# Reshaping a Nanobody Interface on Quinol Monooxygenase YgiN

The target is the quinol monooxygenase YgiN from Pseudomonadota, and the binder is a nanobody; both are numbered sequentially along the chains shown.

Target sequence: MTIIVAGKLLLKAGMREEFIEKSIPAILLARQNKACVDFSVSPDSVDANRVNIFEQWTTEEALTKFRDSGPESDTLSMVEVVDIKEFTL

Starting nanobody, the first baseline: QVKLQESGGGLVQPGESLTLSCAVSVRLDIQWIYGWYRQAPGKQREMVASIALLNLRAYLDSVKGRFTVSRDNTKNTVKLQMNSLKPEDTAIYYCNAFMKSEDVRLDYWGQGTQVTVSS

The two are predicted to dock like this:
Amino acid sequence: MTIIVAGKLLLKAGMREEFIEKSIPAILLARQNKACVDFSVSPDSVDANRVNIFEQWTTEEALTKFRDSGPESDTLSMVEVVDIKEFTL
Amino acid sequence: QVKLQESGGGLVQPGESLTLSCAVSVRLDIQWIYGWYRQAPGKQREMVASIALLNLRAYLDSVKGRFTVSRDNTKNTVKLQMNSLKPEDTAIYYCNAFMKSEDVRLDYWGQGTQVTVSS
Repeated sequence: MTIIVAGKLLLKAGMREEFIEKSIPAILLARQNKACVDFSVSPDSVDANRVNIFEQWTTEEALTKFRDSGPESDTLSMVEVVDIKEFTL
Repeated sequence: QVKLQESGGGLVQPGESLTLSCAVSVRLDIQWIYGWYRQAPGKQREMVASIALLNLRAYLDSVKGRFTVSRDNTKNTVKLQMNSLKPEDTAIYYCNAFMKSEDVRLDYWGQGTQVTVSS
């Protein structure tokens, strides 16, 4: 089973660098998980307020467990738009 | 149609703890943000805690370190752990599920649960 989570976040102006920096603990933990094939939070090359998200997981259980119990980031107040989708292949 | 049902409110003494729970009637996809809001008499409703994908959180400054929001996808619930309660925390607490993309905005609210911290 392959689960892809991909899309974008639009952030408040000036917040992107801090948002990405504060996301690093969650990225590192996810990449250590045996069920996580890839996990990235990247700045968009065109829109300075945009971050691109890509995650690949082998099971829904692992993804759900990570979302419920992974490292918290106190950055949700920086987020204006969530446009992210989950695909099961 | 999404329905949200809060539980766990009540009357407590200062310094005590409560756990609020919000049952969500259907599984919502990853785009949705859950929130706890509160409204005291004569005041505007304010965000207390919110939770989204990537383990993202936001907390009202006055509750940081005392309140913790979490979700349990297997039970389709969102919880607010409230520790070290103060009289200032007295309010009706509402569960919210909210989605905002560039083109779409959807917003669902529970009916609320009363939390009273005696003075």

The structures and the direction of every binding change described here were computed, and no measurement has confirmed them.

## 1. R57T

The first variant carried a single replacement in CDR2, the arginine at position 57 becoming threonine. Computed binding went up, and T57 joined the baseline. In the starting model, the binder's R57 packed against the target's E72 and formed a salt bridge with it, while its backbone hydrogen-bonded with the backbones of S73, T75 and L76. T57 kept all three backbone links and its packing on E72, but met that acid through a hydrogen bond instead of a salt bridge. A short polar side chain may suit this spot better than a long charged one, even at the cost of an ionic contact.

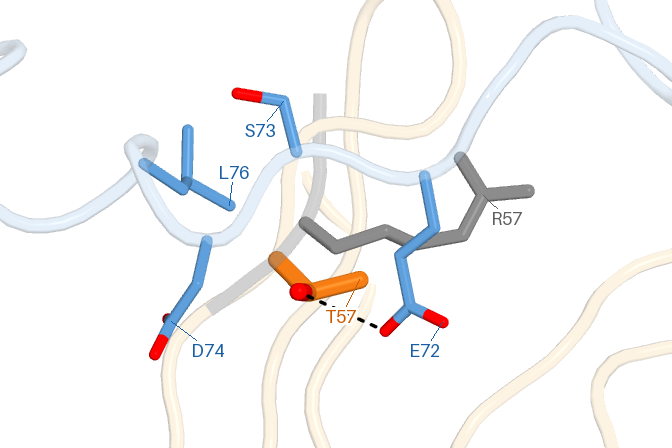
Close-up of R57T, with the old side chain in gray, the new one in orange and the target's E72, S73, D74 and L76 in blue. The close-ups each come from a single predicted structure, whose polar contacts are dashed; a bond that most other predictions lack is treated as absent in the text.

## 2. T57K

Here the threonine just installed at position 57 was exchanged for lysine. Computed binding went down, so T57 stayed. The replacement brought back a positive charge, and K57 formed a salt bridge with the target's E72 in place of threonine's hydrogen bond. Packing on E72 and the backbone links to S73, T75 and L76 were unchanged. Opposite charges had met again, yet the prediction did not reward it. The likely reading is that the length and charge of lysine cost more here than the salt bridge returned.

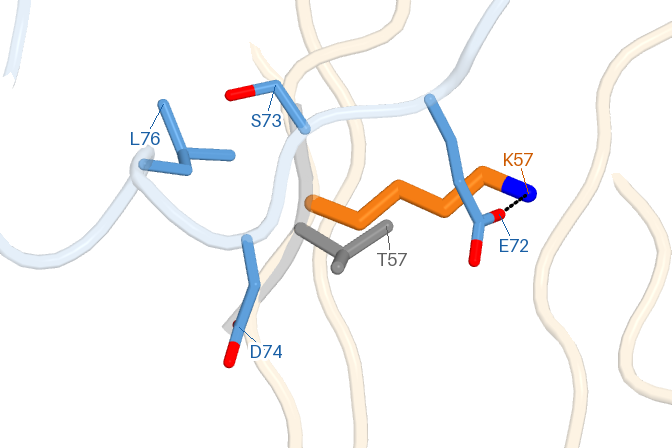
Close-up of T57K beside the target's E72, S73, D74 and L76.

## 3. T57H

The same CDR2 position next received histidine, a bulkier side chain with an aromatic ring. Computed binding fell sharply, and the baseline kept T57. H57 still packed on the target's E72 and preserved the backbone links to S73, T75 and L76, but the hydrogen bond from position 57 to E72 was gone. The neighboring binder residue Y59 lost its own hydrogen bond to E72 as well. Histidine's extra size probably disturbed this small polar cluster around E72.

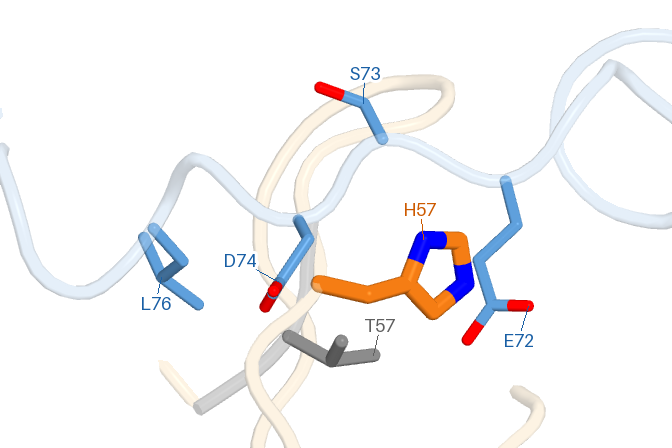
Close-up of T57H beside the target's E72, S73, D74 and L76.

## 4. S50E/I51S

Two adjacent replacements at the start of CDR2 came together: serine 50 became glutamate and isoleucine 51 became serine. With both in place computed binding went up, and both were carried forward. Neither position had done much at the interface before, each making only marginal contact with the target's L76, and that remained true afterward. The differences appeared nearby. The binder's L53 now packed on I84 rather than L9, N55 gained a side-chain hydrogen bond to the backbone of F66, and Y59 packed on E72. The direct contacts of the two new residues do not explain the gain, and this variant cannot divide the credit between them.

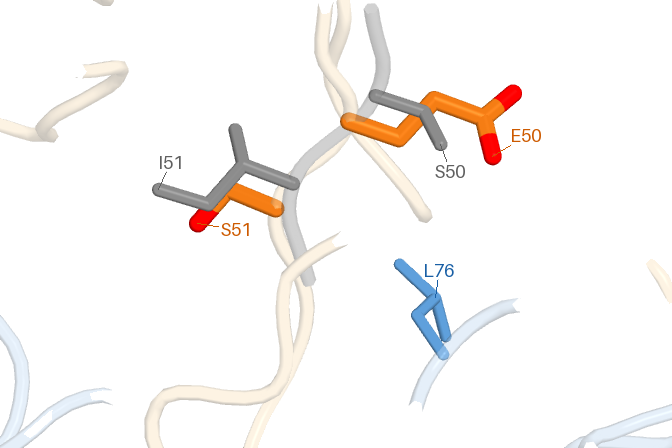
Close-up of S50E/I51S beside the target's L76.

## 5. K100V

This variant moved to CDR3, where lysine 100 was replaced by valine. Computed binding dropped by a large margin, and K100 was retained. In the baseline, the lysine side chain hydrogen-bonded to the backbone of the target's V79 and packed on E80, while the lysine backbone paired with that of V82. V100 kept only faint contact with E80, V81 and V82, and all of those hydrogen bonds disappeared. Valine's side chain is uncharged and cannot hydrogen-bond, so it could not stand in for lysine beside an acidic residue and an exposed backbone; that is the probable cause of the loss.

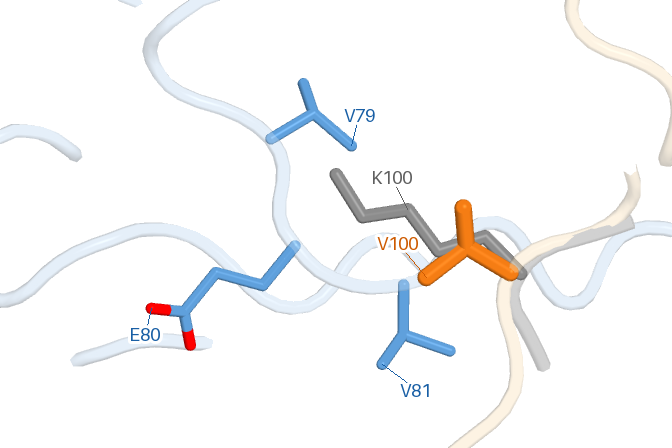
Close-up of K100V beside the target's V79, E80 and V81.

## 6. A58I/E102M

One replacement fell at the end of CDR2, alanine 58 to isoleucine, and the other in CDR3, glutamate 102 to methionine. The pair sent computed binding down heavily, and neither was kept. I58 packed more firmly on the target's L76 and S77 than A58 had. At position 102 the change ran the other way. E102 had formed a salt bridge with K8, packed on L10 and V81, and hydrogen-bonded to D83 through its backbone; M102 merely grazed V81. Methionine has no charge to offer K8, which may account for part of the drop, but the two replacements were not tested apart. Binder residue K64 also lost its salt bridge with D74.

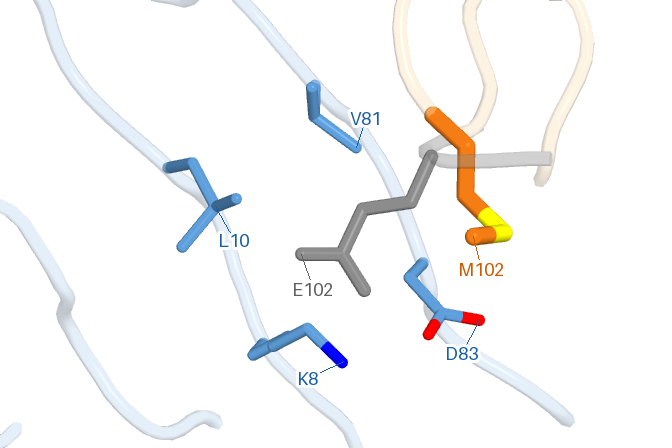
Close-up of the E102M replacement beside the target's K8, L10, V81 and D83.

## 7. L53I/L54F

Two neighboring leucines in CDR2 were replaced, L53 by isoleucine and L54 by phenylalanine. Computed binding went up, and the baseline took on both. L53 had packed only on the target's I84, whereas I53 reached L9, V82 and I84. L54 had sat against F39 and the target's own I53; F54 packed instead on A26, F39, V41 and F66. Both new side chains thus covered more greasy surface, and the larger, aromatic phenylalanine seems well matched to a patch containing two phenylalanines. The gain still belongs to the pair, since neither was tried alone.

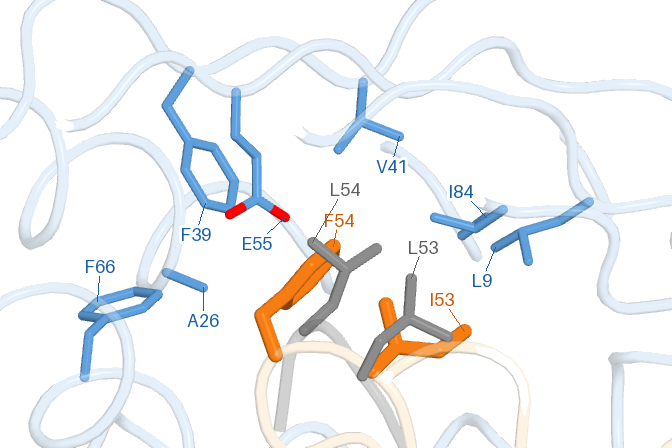
Close-up of L53I/L54F beside the target's L9, A26, F39, V41, E55, F66 and I84.

## 8. E50W/F54W

Tryptophan was placed at two CDR2 positions at once, replacing glutamate 50 and phenylalanine 54. Computed binding went down, and E50 and F54 remained. On paper the contacts grew: W50 packed on the target's L76, and W54 touched L9, F39, V41, I53 and F66 while adding a hydrogen bond to E55. However, W54 no longer packed on A26, and the binder's I53 lost its contacts with L9 and I84. One plausible reason is that tryptophan's greater size crowded its neighbor out of place, though the share of each replacement is unknown.

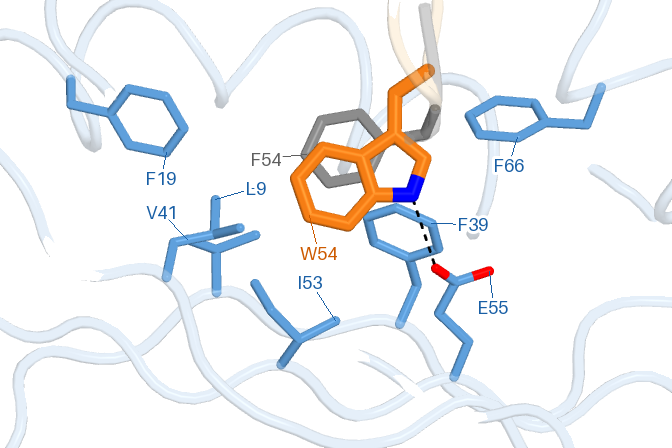
Close-up of the F54W replacement beside the target's L9, F19, F39, V41, I53, E55 and F66.

## 9. I30L/E102D

This variant joined a CDR1 replacement, isoleucine 30 to leucine, with a CDR3 one, glutamate 102 to aspartate. Computed binding fell far below the baseline, which was left unchanged. L30 still packed on the target's R67 and I84, exchanging K85 for V5. D102 kept the negative charge but lost the salt bridge with K8 and the backbone hydrogen bond to D83, leaving only light contact with L10 and V81. Aspartate is one carbon shorter than glutamate, so reach may have been the problem. The binder's R27 also lost its salt bridge with E60, and the two replacements cannot be judged separately.

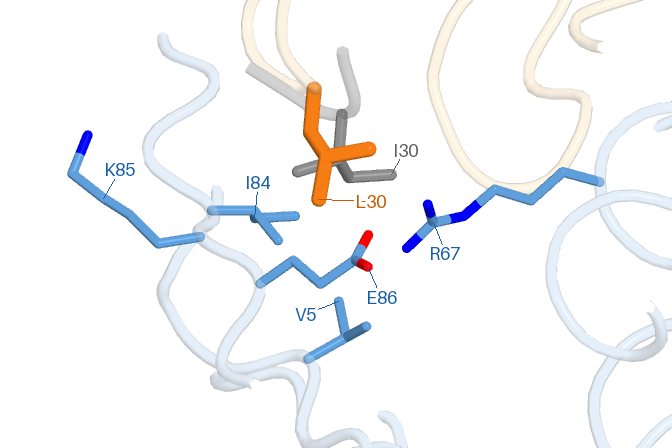
Close-up of the I30L replacement beside the target's V5, R67, I84, K85 and E86.

## 10. N55L

Asparagine 55, in the middle of CDR2, gave way to leucine. Computed binding went down, and N55 was kept. The asparagine side chain had hydrogen-bonded to the backbone of the target's G70 and packed on E72, with its backbone paired to that of S73. L55 preserved the backbone pairing and packed more widely, on F66, R67, G70 and E72, but its side chain could form no hydrogen bond. Losing that polar link probably outweighed the added packing. The adjacent I53 of the binder also gave up its contacts with L9 and I84.

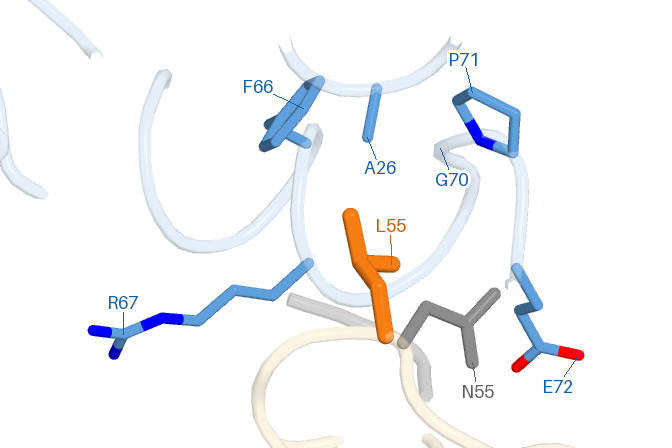
Close-up of N55L beside the target's A26, F66, R67, G70, P71 and E72.

## 11. S51R

Serine 51 in CDR2 was replaced by arginine. This variant also lost computed binding, and S51 remained in the baseline. The serine had scarcely touched the target's L76. R51 reached out to form a side-chain hydrogen bond with the backbone of R67, a new contact that did not pay for itself. Meanwhile the binder's I53 moved from L9 and I84 to R67, and F54 gave up A26 for V82 and I84. A long side chain in place of a small one may have upset the hydrophobic packing next to it.

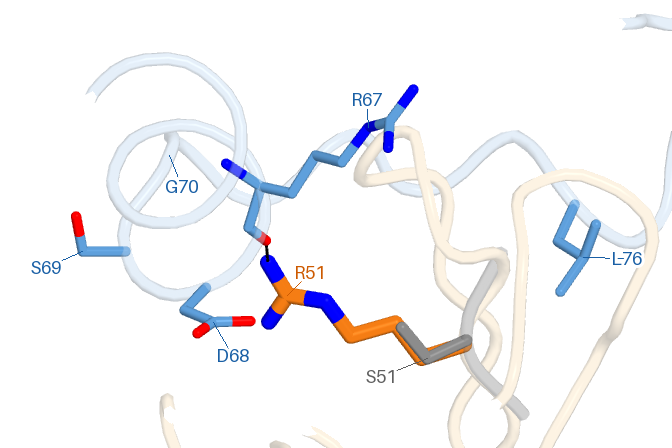
Close-up of S51R beside the target's R67, D68, S69, G70 and L76.

## 12. E50S

Glutamate 50, at the start of CDR2, was returned to serine, with the rest of the baseline intact. Computed binding stayed about level, and the baseline kept E50. Both residues made only marginal contact with the target's L76. Elsewhere, the binder's F54 gained packing on S23 and T57 lost its hydrogen bond to E72. With so little contact at position 50, a near-neutral result is unsurprising: the charge of glutamate had no partner on the target.

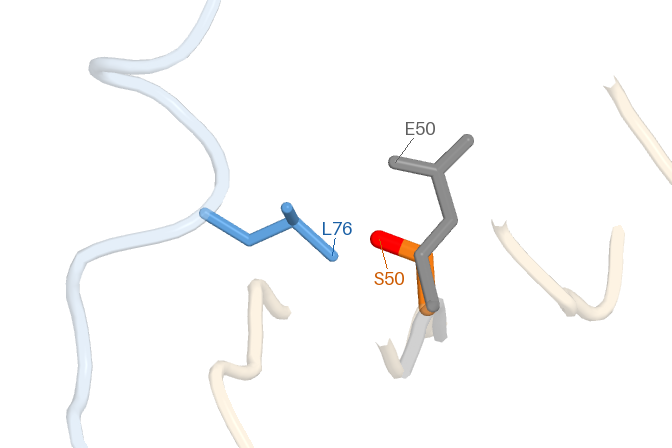
Close-up of E50S beside the target's L76.

## 13. I30Y

In CDR1, isoleucine 30 was replaced by tyrosine. Computed binding was essentially unchanged, so I30 stayed. The isoleucine had packed on the target's R67, I84 and K85. Y30 held on to R67 and I84, added V5 and E55, and formed a hydrogen bond with E55, but left K85. The binder's I33 lost its packing on L76, and R27 came close to the like-charged R67. The new polar contact and these losses may have roughly cancelled out.

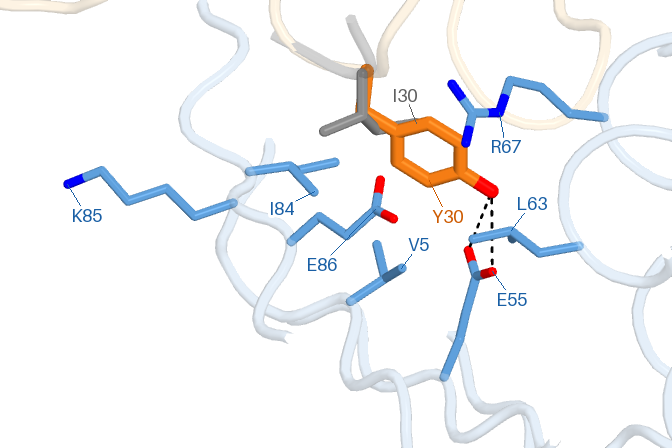
Close-up of I30Y beside the target's V5, E55, L63, R67, I84, K85 and E86.

## 14. I30V

The same CDR1 position was then given valine, one carbon smaller than isoleucine. Computed binding went up, and V30 entered the baseline. Its contacts were those of I30: packing on the target's R67, I84 and K85. Away from the site, the binder's F54 gained S23, while T57 lost its hydrogen bond to E72 but still packed there. The contacts do not account for the improvement; they show only that the smaller side chain sacrificed none of the isoleucine's partners.

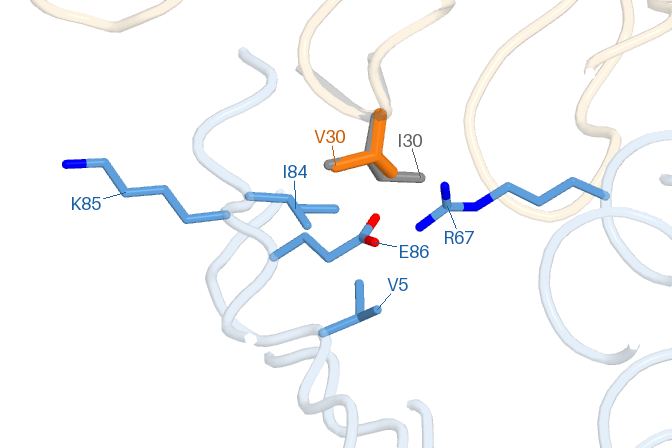
Close-up of I30V beside the target's V5, R67, I84, K85 and E86.

## 15. A52L/T57Y

Two CDR2 residues were enlarged together, alanine 52 to leucine and threonine 57 to tyrosine. Computed binding plunged, and A52 and T57 stayed. A52 had packed on the target's L76; L52 only brushed R67, T75 and L76. Y57 gained side-chain hydrogen bonds to the backbones of R67 and D68 and packed on S69 and G70, but it left E72, and its backbone pairing shifted from S73, T75 and L76 to P71 and S73. The binder's N55 also lost its hydrogen bond to G70. The added bulk probably displaced this stretch of CDR2, though which replacement did more is unresolved.

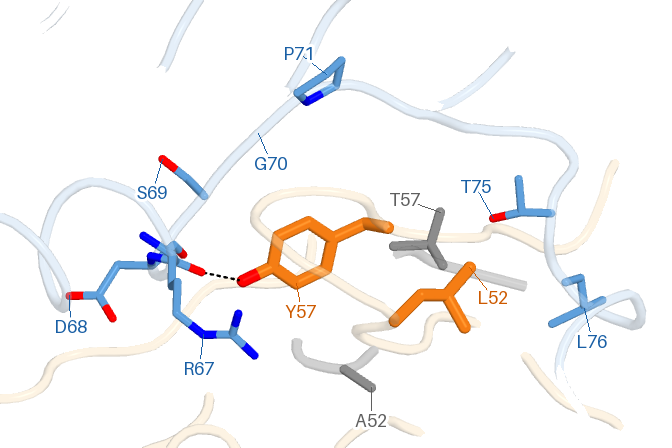
Close-up of A52L/T57Y beside the target's R67, D68, S69, G70, P71, T75 and L76.

## 16. S51F/A52V

Serine 51 became phenylalanine and alanine 52 became valine, again side by side in CDR2. Computed binding went down, and the baseline stood. F51 packed on the target's D68 and S69, where S51 had made almost no contact, and V52 added T75 to the L76 packing of A52. In exchange, the binder's I33 and I53 both lost V82, and F54 lost S23. Phenylalanine's bulk beside a charged and a polar residue looks like a poor match, but the effects of the two replacements remain entangled.

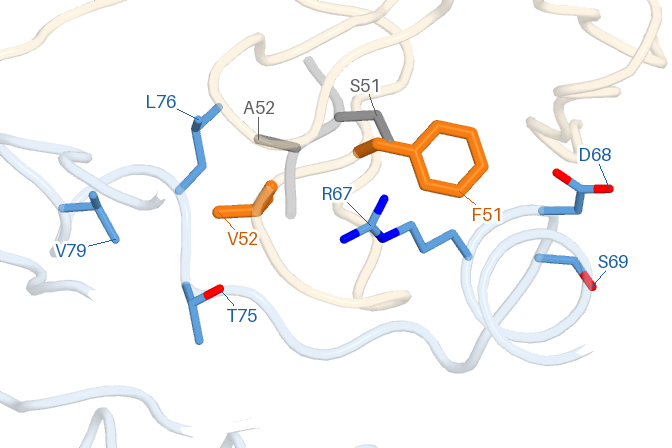
Close-up of S51F/A52V beside the target's R67, D68, S69, T75, L76 and V79.

## The final design

The best design was the baseline set by I30V. It also carried S50E, I51S, L53I, L54F and R57T, and its computed binding was far above that of the starting nanobody.

Final nanobody: QVKLQESGGGLVQPGESLTLSCAVSVRLDVQWIYGWYRQAPGKQREMVAESAIFNLTAYLDSVKGRFTVSRDNTKNTVKLQMNSLKPEDTAIYYCNAFMKSEDVRLDYWGQGTQVTVSS

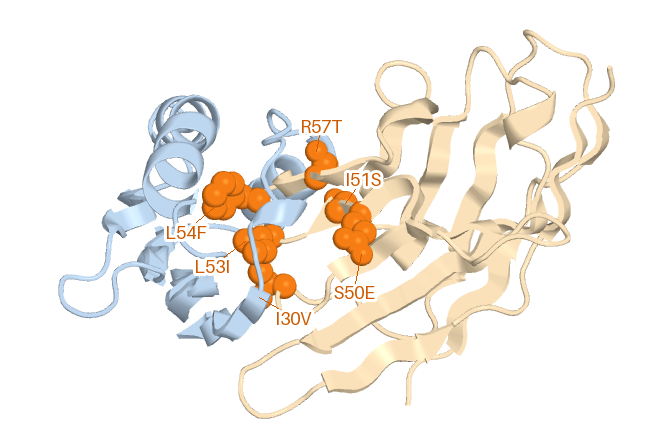
The whole final complex, with the target in pale blue, the binder in pale orange and the side chains that differ from the start as orange spheres.

## What this target wants from a binder

The predictions favor a hydrophobic center in CDR2 flanked by precise polar contacts. At position 54, phenylalanine packed on the target's A26, F39, V41 and F66, and isoleucine at 53 covered L9, V82 and I84. These arrived as a pair, so their separate worth is unknown; tryptophan at 54 did worse, though alongside a second replacement.

Around that center, position 57 favored small, polar threonine near E72. Arginine, lysine and histidine all fared worse there, as did tyrosine in a paired variant. Position 55 favored asparagine, whose side chain can hydrogen-bond to the target's backbone. At 51, small serine is the safer choice, since arginine lowered computed binding and phenylalanine did so in company with A52V. Position 50 tolerated either glutamate or serine.

In CDR1, position 30 favored compact valine; isoleucine and tyrosine were about equal to each other and somewhat behind. In CDR3, lysine at 100 should be kept for its contacts with V79, E80 and V82. Glutamate at 102, facing K8, also looks worth keeping, although both of its replacements were tested only in pairs.

The main things to avoid are bulk beside the hydrophobic center, loss of the polar links at 55 and 100, and the assumption that more contacts, or a new salt bridge, must mean stronger predicted binding.